The target is a CheW-like domain-containing protein from Paenibacillus.

Target sequence: MMIRSSDQYIECMADNQRIALPIHAVQEIIRFELFNPTPQLDPQVLGTISWYGRTLPVVRLQPNSNDNDSADFAKSCMTARILILRQHNQAILGLYVDRVCRIATHPQHLWTATSTYPWITRYLEQDYTHISLLDIESLNYAFGLTTTR

Starting minibinder: MISEKQRLARILWAILPDDEERLERFIRETGMTLEFDGDRVRFFKRNGDDFEEVDIDEALSAIQDFLKRYA

The two are predicted to dock like this:
Amino acid sequence: MMIRSSDQYIECMADNQRIALPIHAVQEIIRFELFNPTPQLDPQVLGTISWYGRTLPVVRLQPNSNDNDSADFAKSCMTARILILRQHNQAILGLYVDRVCRIATHPQHLWTATSTYPWITRYLEQDYTHISLLDIESLNYAFGLTTTR
Amino acid sequence: MISEKQRLARILWAILPDDEERLERFIRETGMTLEFDGDRVRFFKRNGDDFEEVDIDEALSAIQDFLKRYA
């Protein structure tokens, strides 16, 4: 039964994009704390984090994270968060966001299908703001660790 | 394992602005405070000089209303 809670979303800023995630897809929100980020073959993977004994990849939606070393970057680091995402009640990955904005309710019919990226399958526009809905299953397919079952 | 309402409460609390007076502002505007008990969170409503524990559903509603003012 996914009546009203399935219409609730966490909205974040990630690389100048407003994104939304279903609130039931978020296990926890933590302050940005990465083990010394290491070079990765995939530029969207920032590294890994140990979360309750599980190793999770930490990813960023836009690989171009080379900021201009400004006060805006330093301020962004203070607001940065890692969202521990879950699927089927299991943590699957950490998503780096520049900041968390709000909780919002958006009925299902407001979303329009799109294919901008494999992990952005819907969007809506509200008050001149484009909001992209993340598809958690697609994100896990792209970056998640394989289950052992 | 924490309940789904506990998970949501912790998420909503983590979304609140992270400044020095976050808890005091929350208390002043909602009339509630909170306490962490391990990985669980409990909410209390001010009643004079005392606090009475609040049902989690009421607490969640109050936190959501508070967040709307700081969107």

Every structure and outcome here reflects how a prediction model sees the interface, and none comes from the lab.

The first step makes three replacements in the binder's first helix: R to Y at position 7, I to L at position 11 and D to V at position 18. Predicted affinity is lower, so the start remains the working design. Binder R7 hydrogen bonds to the target backbone at I23 and V26, binder I11 rests on target V26, and binder D18 forms salt bridges with target R31 and R81. The variant cannot be placed reliably. Losing those polar contacts is a plausible cause, but the effects can't be separated.

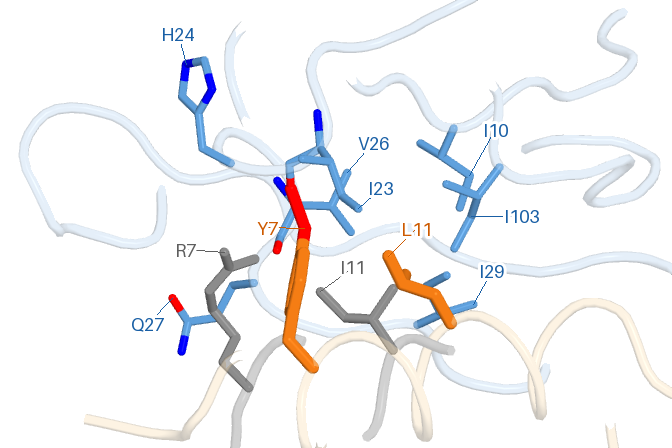
R to Y at position 7 and I to L at position 11 near target I23, V26 and Q27, with old side chains gray, new ones orange and target residues blue. Dashes in these pictures mark polar contacts in a single prediction; the discussion ignores those that don't recur across predictions.

Next comes R to S at position 7 alone, which is expected to hurt. Besides its backbone hydrogen bonds, the arginine lies against target Q27 and R86, despite sharing a charge with the latter. Serine is probably too short to do either job, though its pose is uncertain.

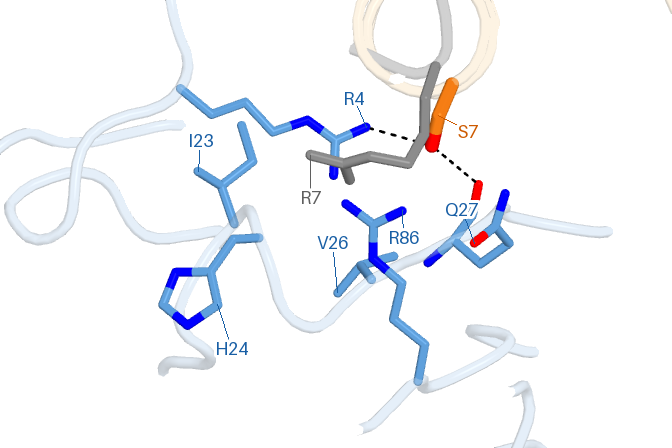
R to S at position 7, with target I23, V26, Q27 and R86.

With I to V at position 15, the binder is predicted to bind better. Isoleucine touches target I29, V100 and I103; valine keeps V100 and I103 and trades I29 for R102. Binder I11 also picks up target I23, so the smaller hydrophobic side chain may let the helix settle more comfortably. V15 joins the working design.

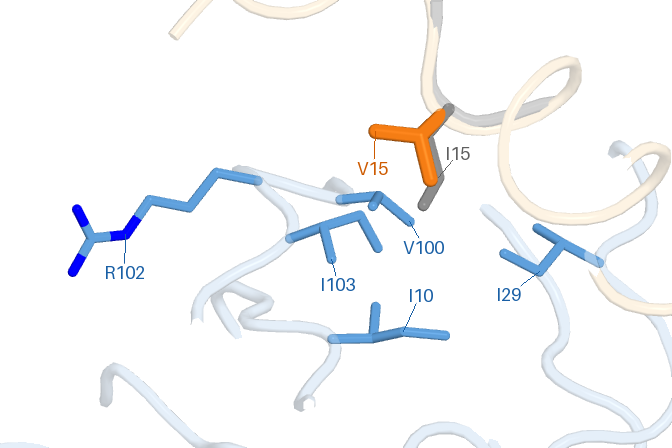
I to V at position 15 among target I29, V100, R102 and I103.

V to K at position 15 gives a large predicted loss. The valine sits against target V100, R102 and I103, and with lysine no dependable pose emerges. A long, positive side chain likely suits neither the hydrophobic patch nor the neighboring target arginine.

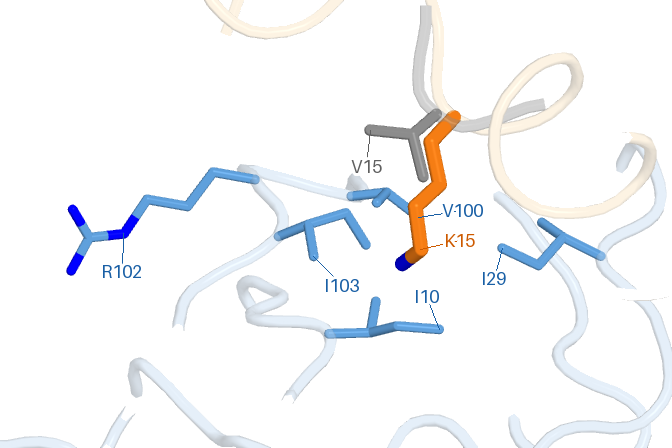
V to K at position 15, overlaid on the earlier pose beside target V100, R102 and I103.

The next step combines E to L at position 4, R to Y at position 10 and D to N at position 18. Predicted affinity is much lower. In the working design these binder residues form salt bridges: E4 with target R86, R10 with target E28, and D18 with target R31 and R81. Neutralizing them together leaves the binding mode unresolved, which suggests the charge pairs matter as a group.

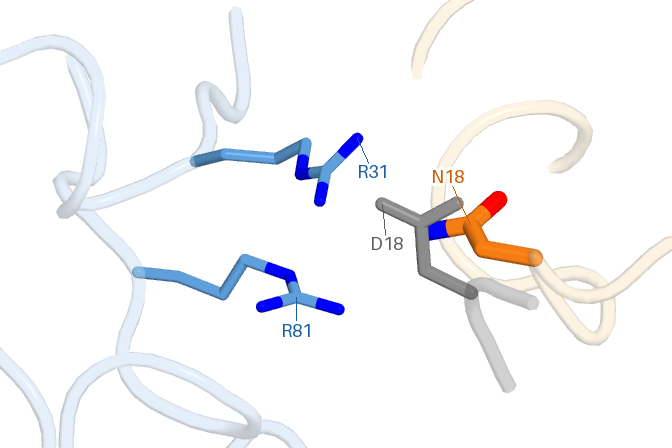
D to N at position 18, overlaid on the earlier pose with target R31 and R81.

R to H at position 7 is expected to hurt badly. The model no longer settles on a placement. Histidine can form hydrogen bonds, but its short, mostly neutral side chain probably cannot reach the backbone of target I23 and V26 as arginine does.

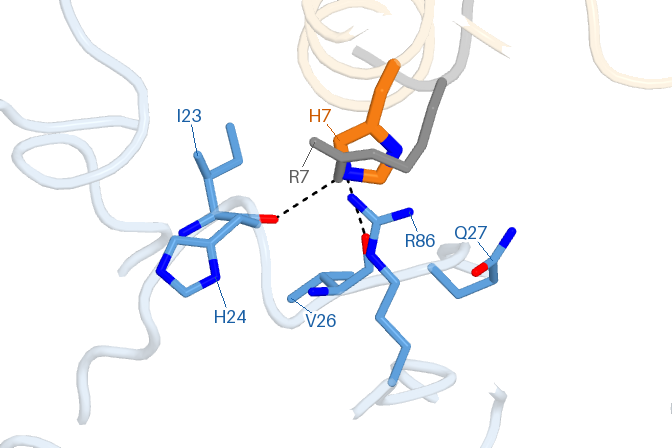
R to H at position 7 near target I23, V26, Q27 and R86.

After A to L at position 14, the design is predicted to bind worse. Leucine touches target I29 just as alanine does, but the neighboring contacts change: binder I11 leaves target V26 for E28 and I29, and binder V15 gains target I10. The extra bulk may nudge the helix out of its preferred seat.

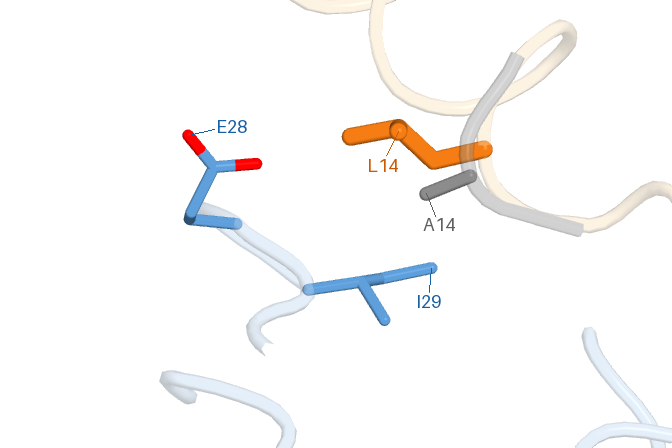
A to L at position 14 beside target E28 and I29.

On its own, I to L at position 11 leaves predicted affinity about the same. Isoleucine contacts target I23 and V26, whereas leucine contacts V26, E28 and I29, apparently an even trade. This hints that the first step's loss owes more to positions 7 and 18. The working design keeps I11.

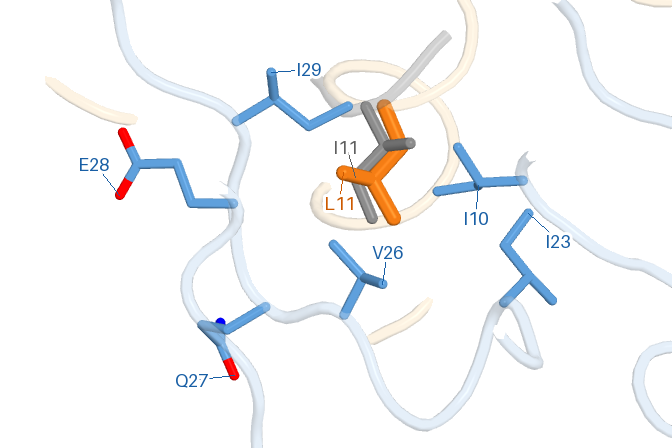
I to L at position 11, with target I23, V26, E28 and I29.

A to T at position 14 brings a predicted loss. Alanine's methyl group sits against target I29, while the threonine variant has no trustworthy pose. Since leucine also fares worse, the likely reading is that there is little spare room here.

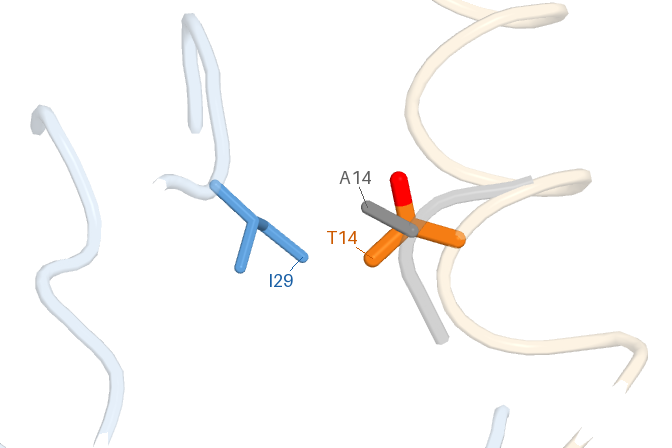
A to T at position 14 next to target I29.

For R to M at position 10, predicted affinity is lower. Methionine is long and flexible but has no charge to maintain the salt bridge with target E28. That probably explains the loss, although the new pose is too uncertain to inspect.

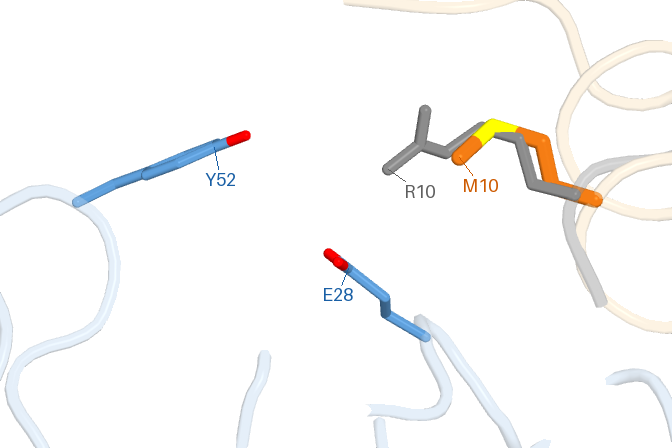
R to M at position 10, with target E28 and Y52.

D to H at position 18 is expected to hurt. Aspartate pairs with target R31 and R81, whereas histidine makes no lasting contact with the target. These arginines appear to want a negative partner.

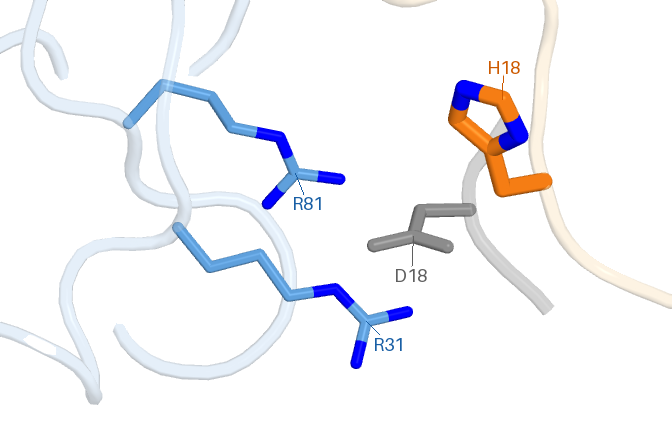
D to H at position 18 near target R31 and R81.

Taken together, E to F at position 4, I to Y at position 11 and D to N at position 18 produce a large predicted loss. The acids that pair with target R86, R31 and R81 are gone, and a bulky ring replaces the isoleucine lying on target I23 and V26. Lost charge and crowding could both contribute, but the variant has no reliable placement and no single cause is isolated.

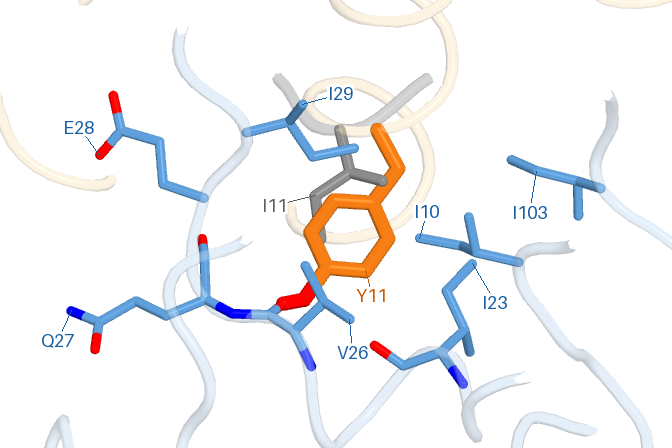
I to Y at position 11 among target I10, I23, V26 and I29.

With R to D at position 7, the binder is predicted to bind much worse. An acid might look attractive so near target R86, yet no convincing pose results. Aspartate cannot donate arginine's hydrogen bonds to the backbone of target I23 and V26, and it may repel those carbonyls. Alongside tyrosine, serine and histidine, this suggests that arginine's reach and hydrogen bonding outweigh the nearby like charge.

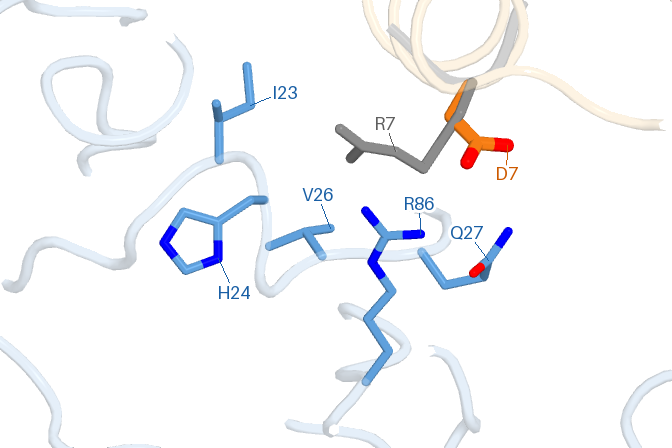
R to D at position 7, overlaid on the earlier pose with target I23, V26 and R86.

The following step makes D to E at position 18, L to F at position 67 and A to Q at position 71, for a predicted gain. Binder E18 keeps the salt bridge to target R81, gives up R31 and leans on V100. Neither L67 nor A71 has a steady target contact, but F67, in the binder's third helix, meets target I103, and the terminal Q71 lies against target A104 and hydrogen bonds to the backbone of T105.

Hydrogen bonds also appear from binder R22 to the backbone of target C101 and from binder Q64 to target Q8. The benefit plausibly comes from extending the interface beyond the first helix, though no one replacement can claim it. All three enter the working design.

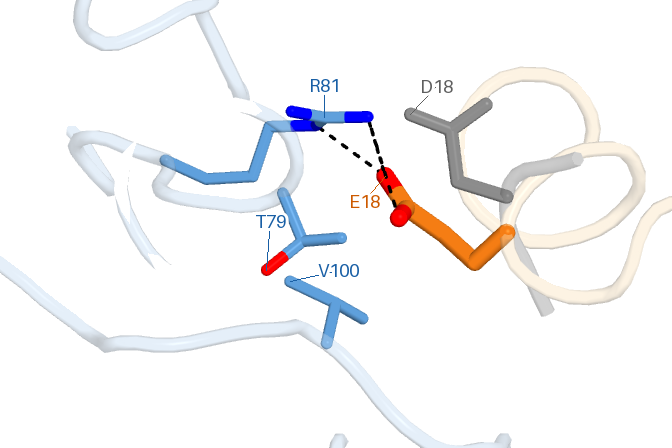
D to E at position 18 near target T79, R81 and V100, with the old binder overlaid on the new pose.

Then come I to V at position 11, L to F at position 12 and R to D at position 22, and predicted affinity is far lower. Binder I11 by now touches target I10, I23 and V26, of which valine keeps only I10. Binder F12 retains leucine's contact with target I103 and adds I23. Binder D22 loses the hydrogen bond to target C101, and binder E18 comes away from target V100. The lost contacts seem to outweigh the added one, though the larger ring could itself be a problem.

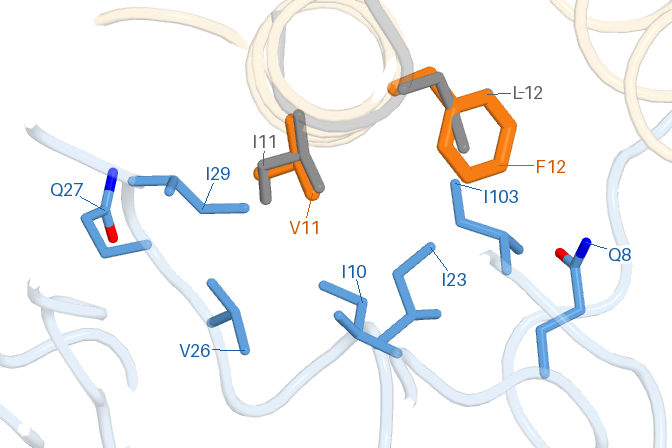
I to V at position 11 and L to F at position 12, with target I10, I23, V26 and I103.

Q to V at position 71 results in a predicted loss. Valine only grazes target R102, I103 and A104, and the hydrogen bond to the T105 backbone disappears. Glutamine's length and polar tip probably suit this stretch of target strand better.

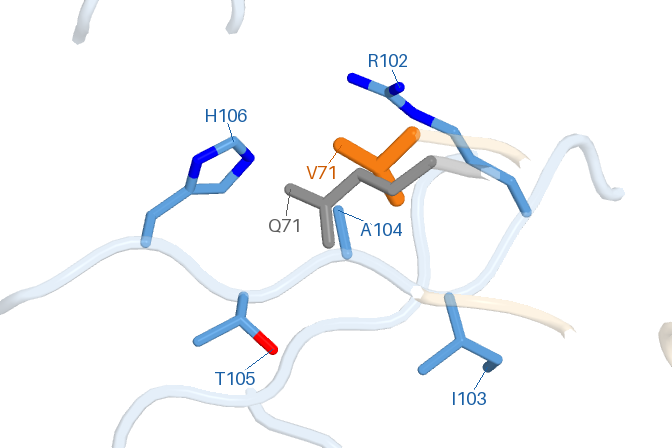
Q to V at position 71 beside target R102, I103, A104 and T105.

F to Y at position 36 is expected to help, and it is carried forward. Neither residue, in the binder's first strand, makes a persistent contact with the target, so the contacts don't explain the gain.

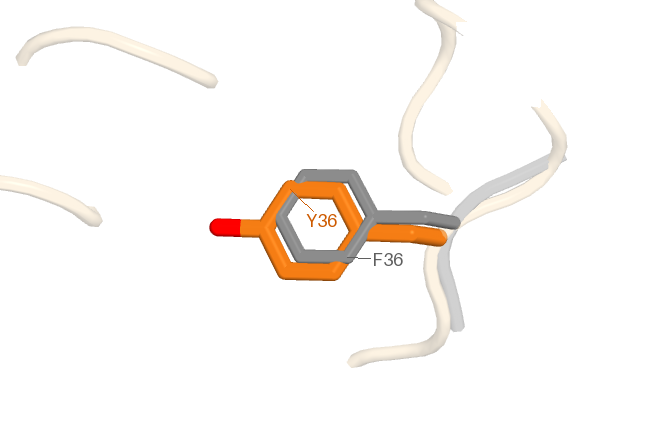
F to Y at position 36, with no target residue near enough to draw.

With P to L at position 17, predicted affinity is higher, and the working design takes L17. Neither side chain steadily engages the target, although binder Q71 gains a backbone hydrogen bond to target R102. Proline tends to disrupt helices, so removing it may steady the binder's first helix and help indirectly.

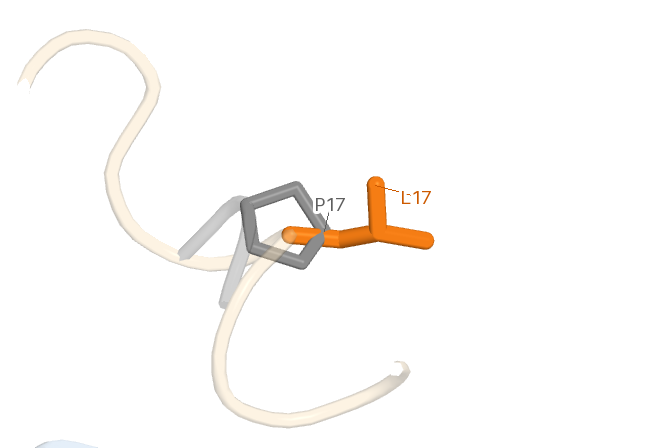
P to L at position 17, with no target residue close enough to show.

The best design overall carries V15, L17, E18, Y36, F67 and Q71. It is predicted to bind far better than the start, and its interface is modelled with confidence.

Final sequence: MISEKQRLARILWAVLLEDEERLERFIRETGMTLEYDGDRVRFFKRNGDDFEEVDIDEALSAIQDFFKRYQ

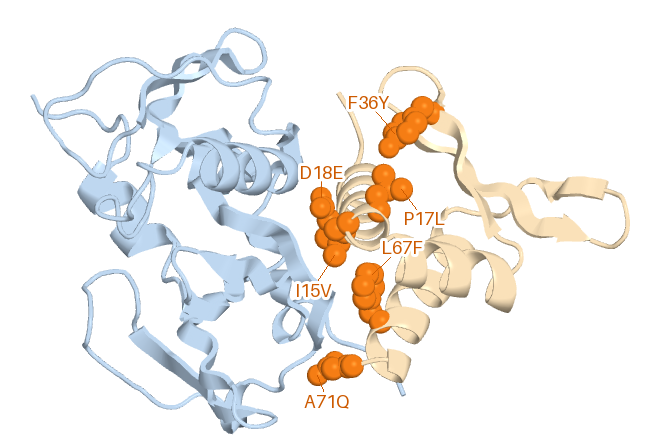
The whole final complex, with the target pale blue, the binder pale orange and side chains that differ from the start as orange spheres.

For this target, the predictions favor a helix with modestly sized hydrophobic side chains against target I10, I23, V26, I29, V100 and I103. On the binder, that means L8 and L12, isoleucine or leucine at 11, alanine at 14 and valine at 15. Around this core they favor arginine at 7 to reach the target backbone, arginine at 10 opposite target E28, and an acid at 18 opposite target R81. Binder E4 pairs with target R86, though it is never tested alone.

The favored design also extends along target C101 to T105 through binder R22, F67 and Q71, with binder Q64 reaching target Q8; of these, only the glutamine at 71 is tested by itself. Away from the contacts, the predictions prefer tyrosine to phenylalanine at 36 and leucine to proline at 17. They argue against replacing R7, enlarging position 14, putting a positive charge at 15, shortening Q71 to valine or neutralizing the salt bridges.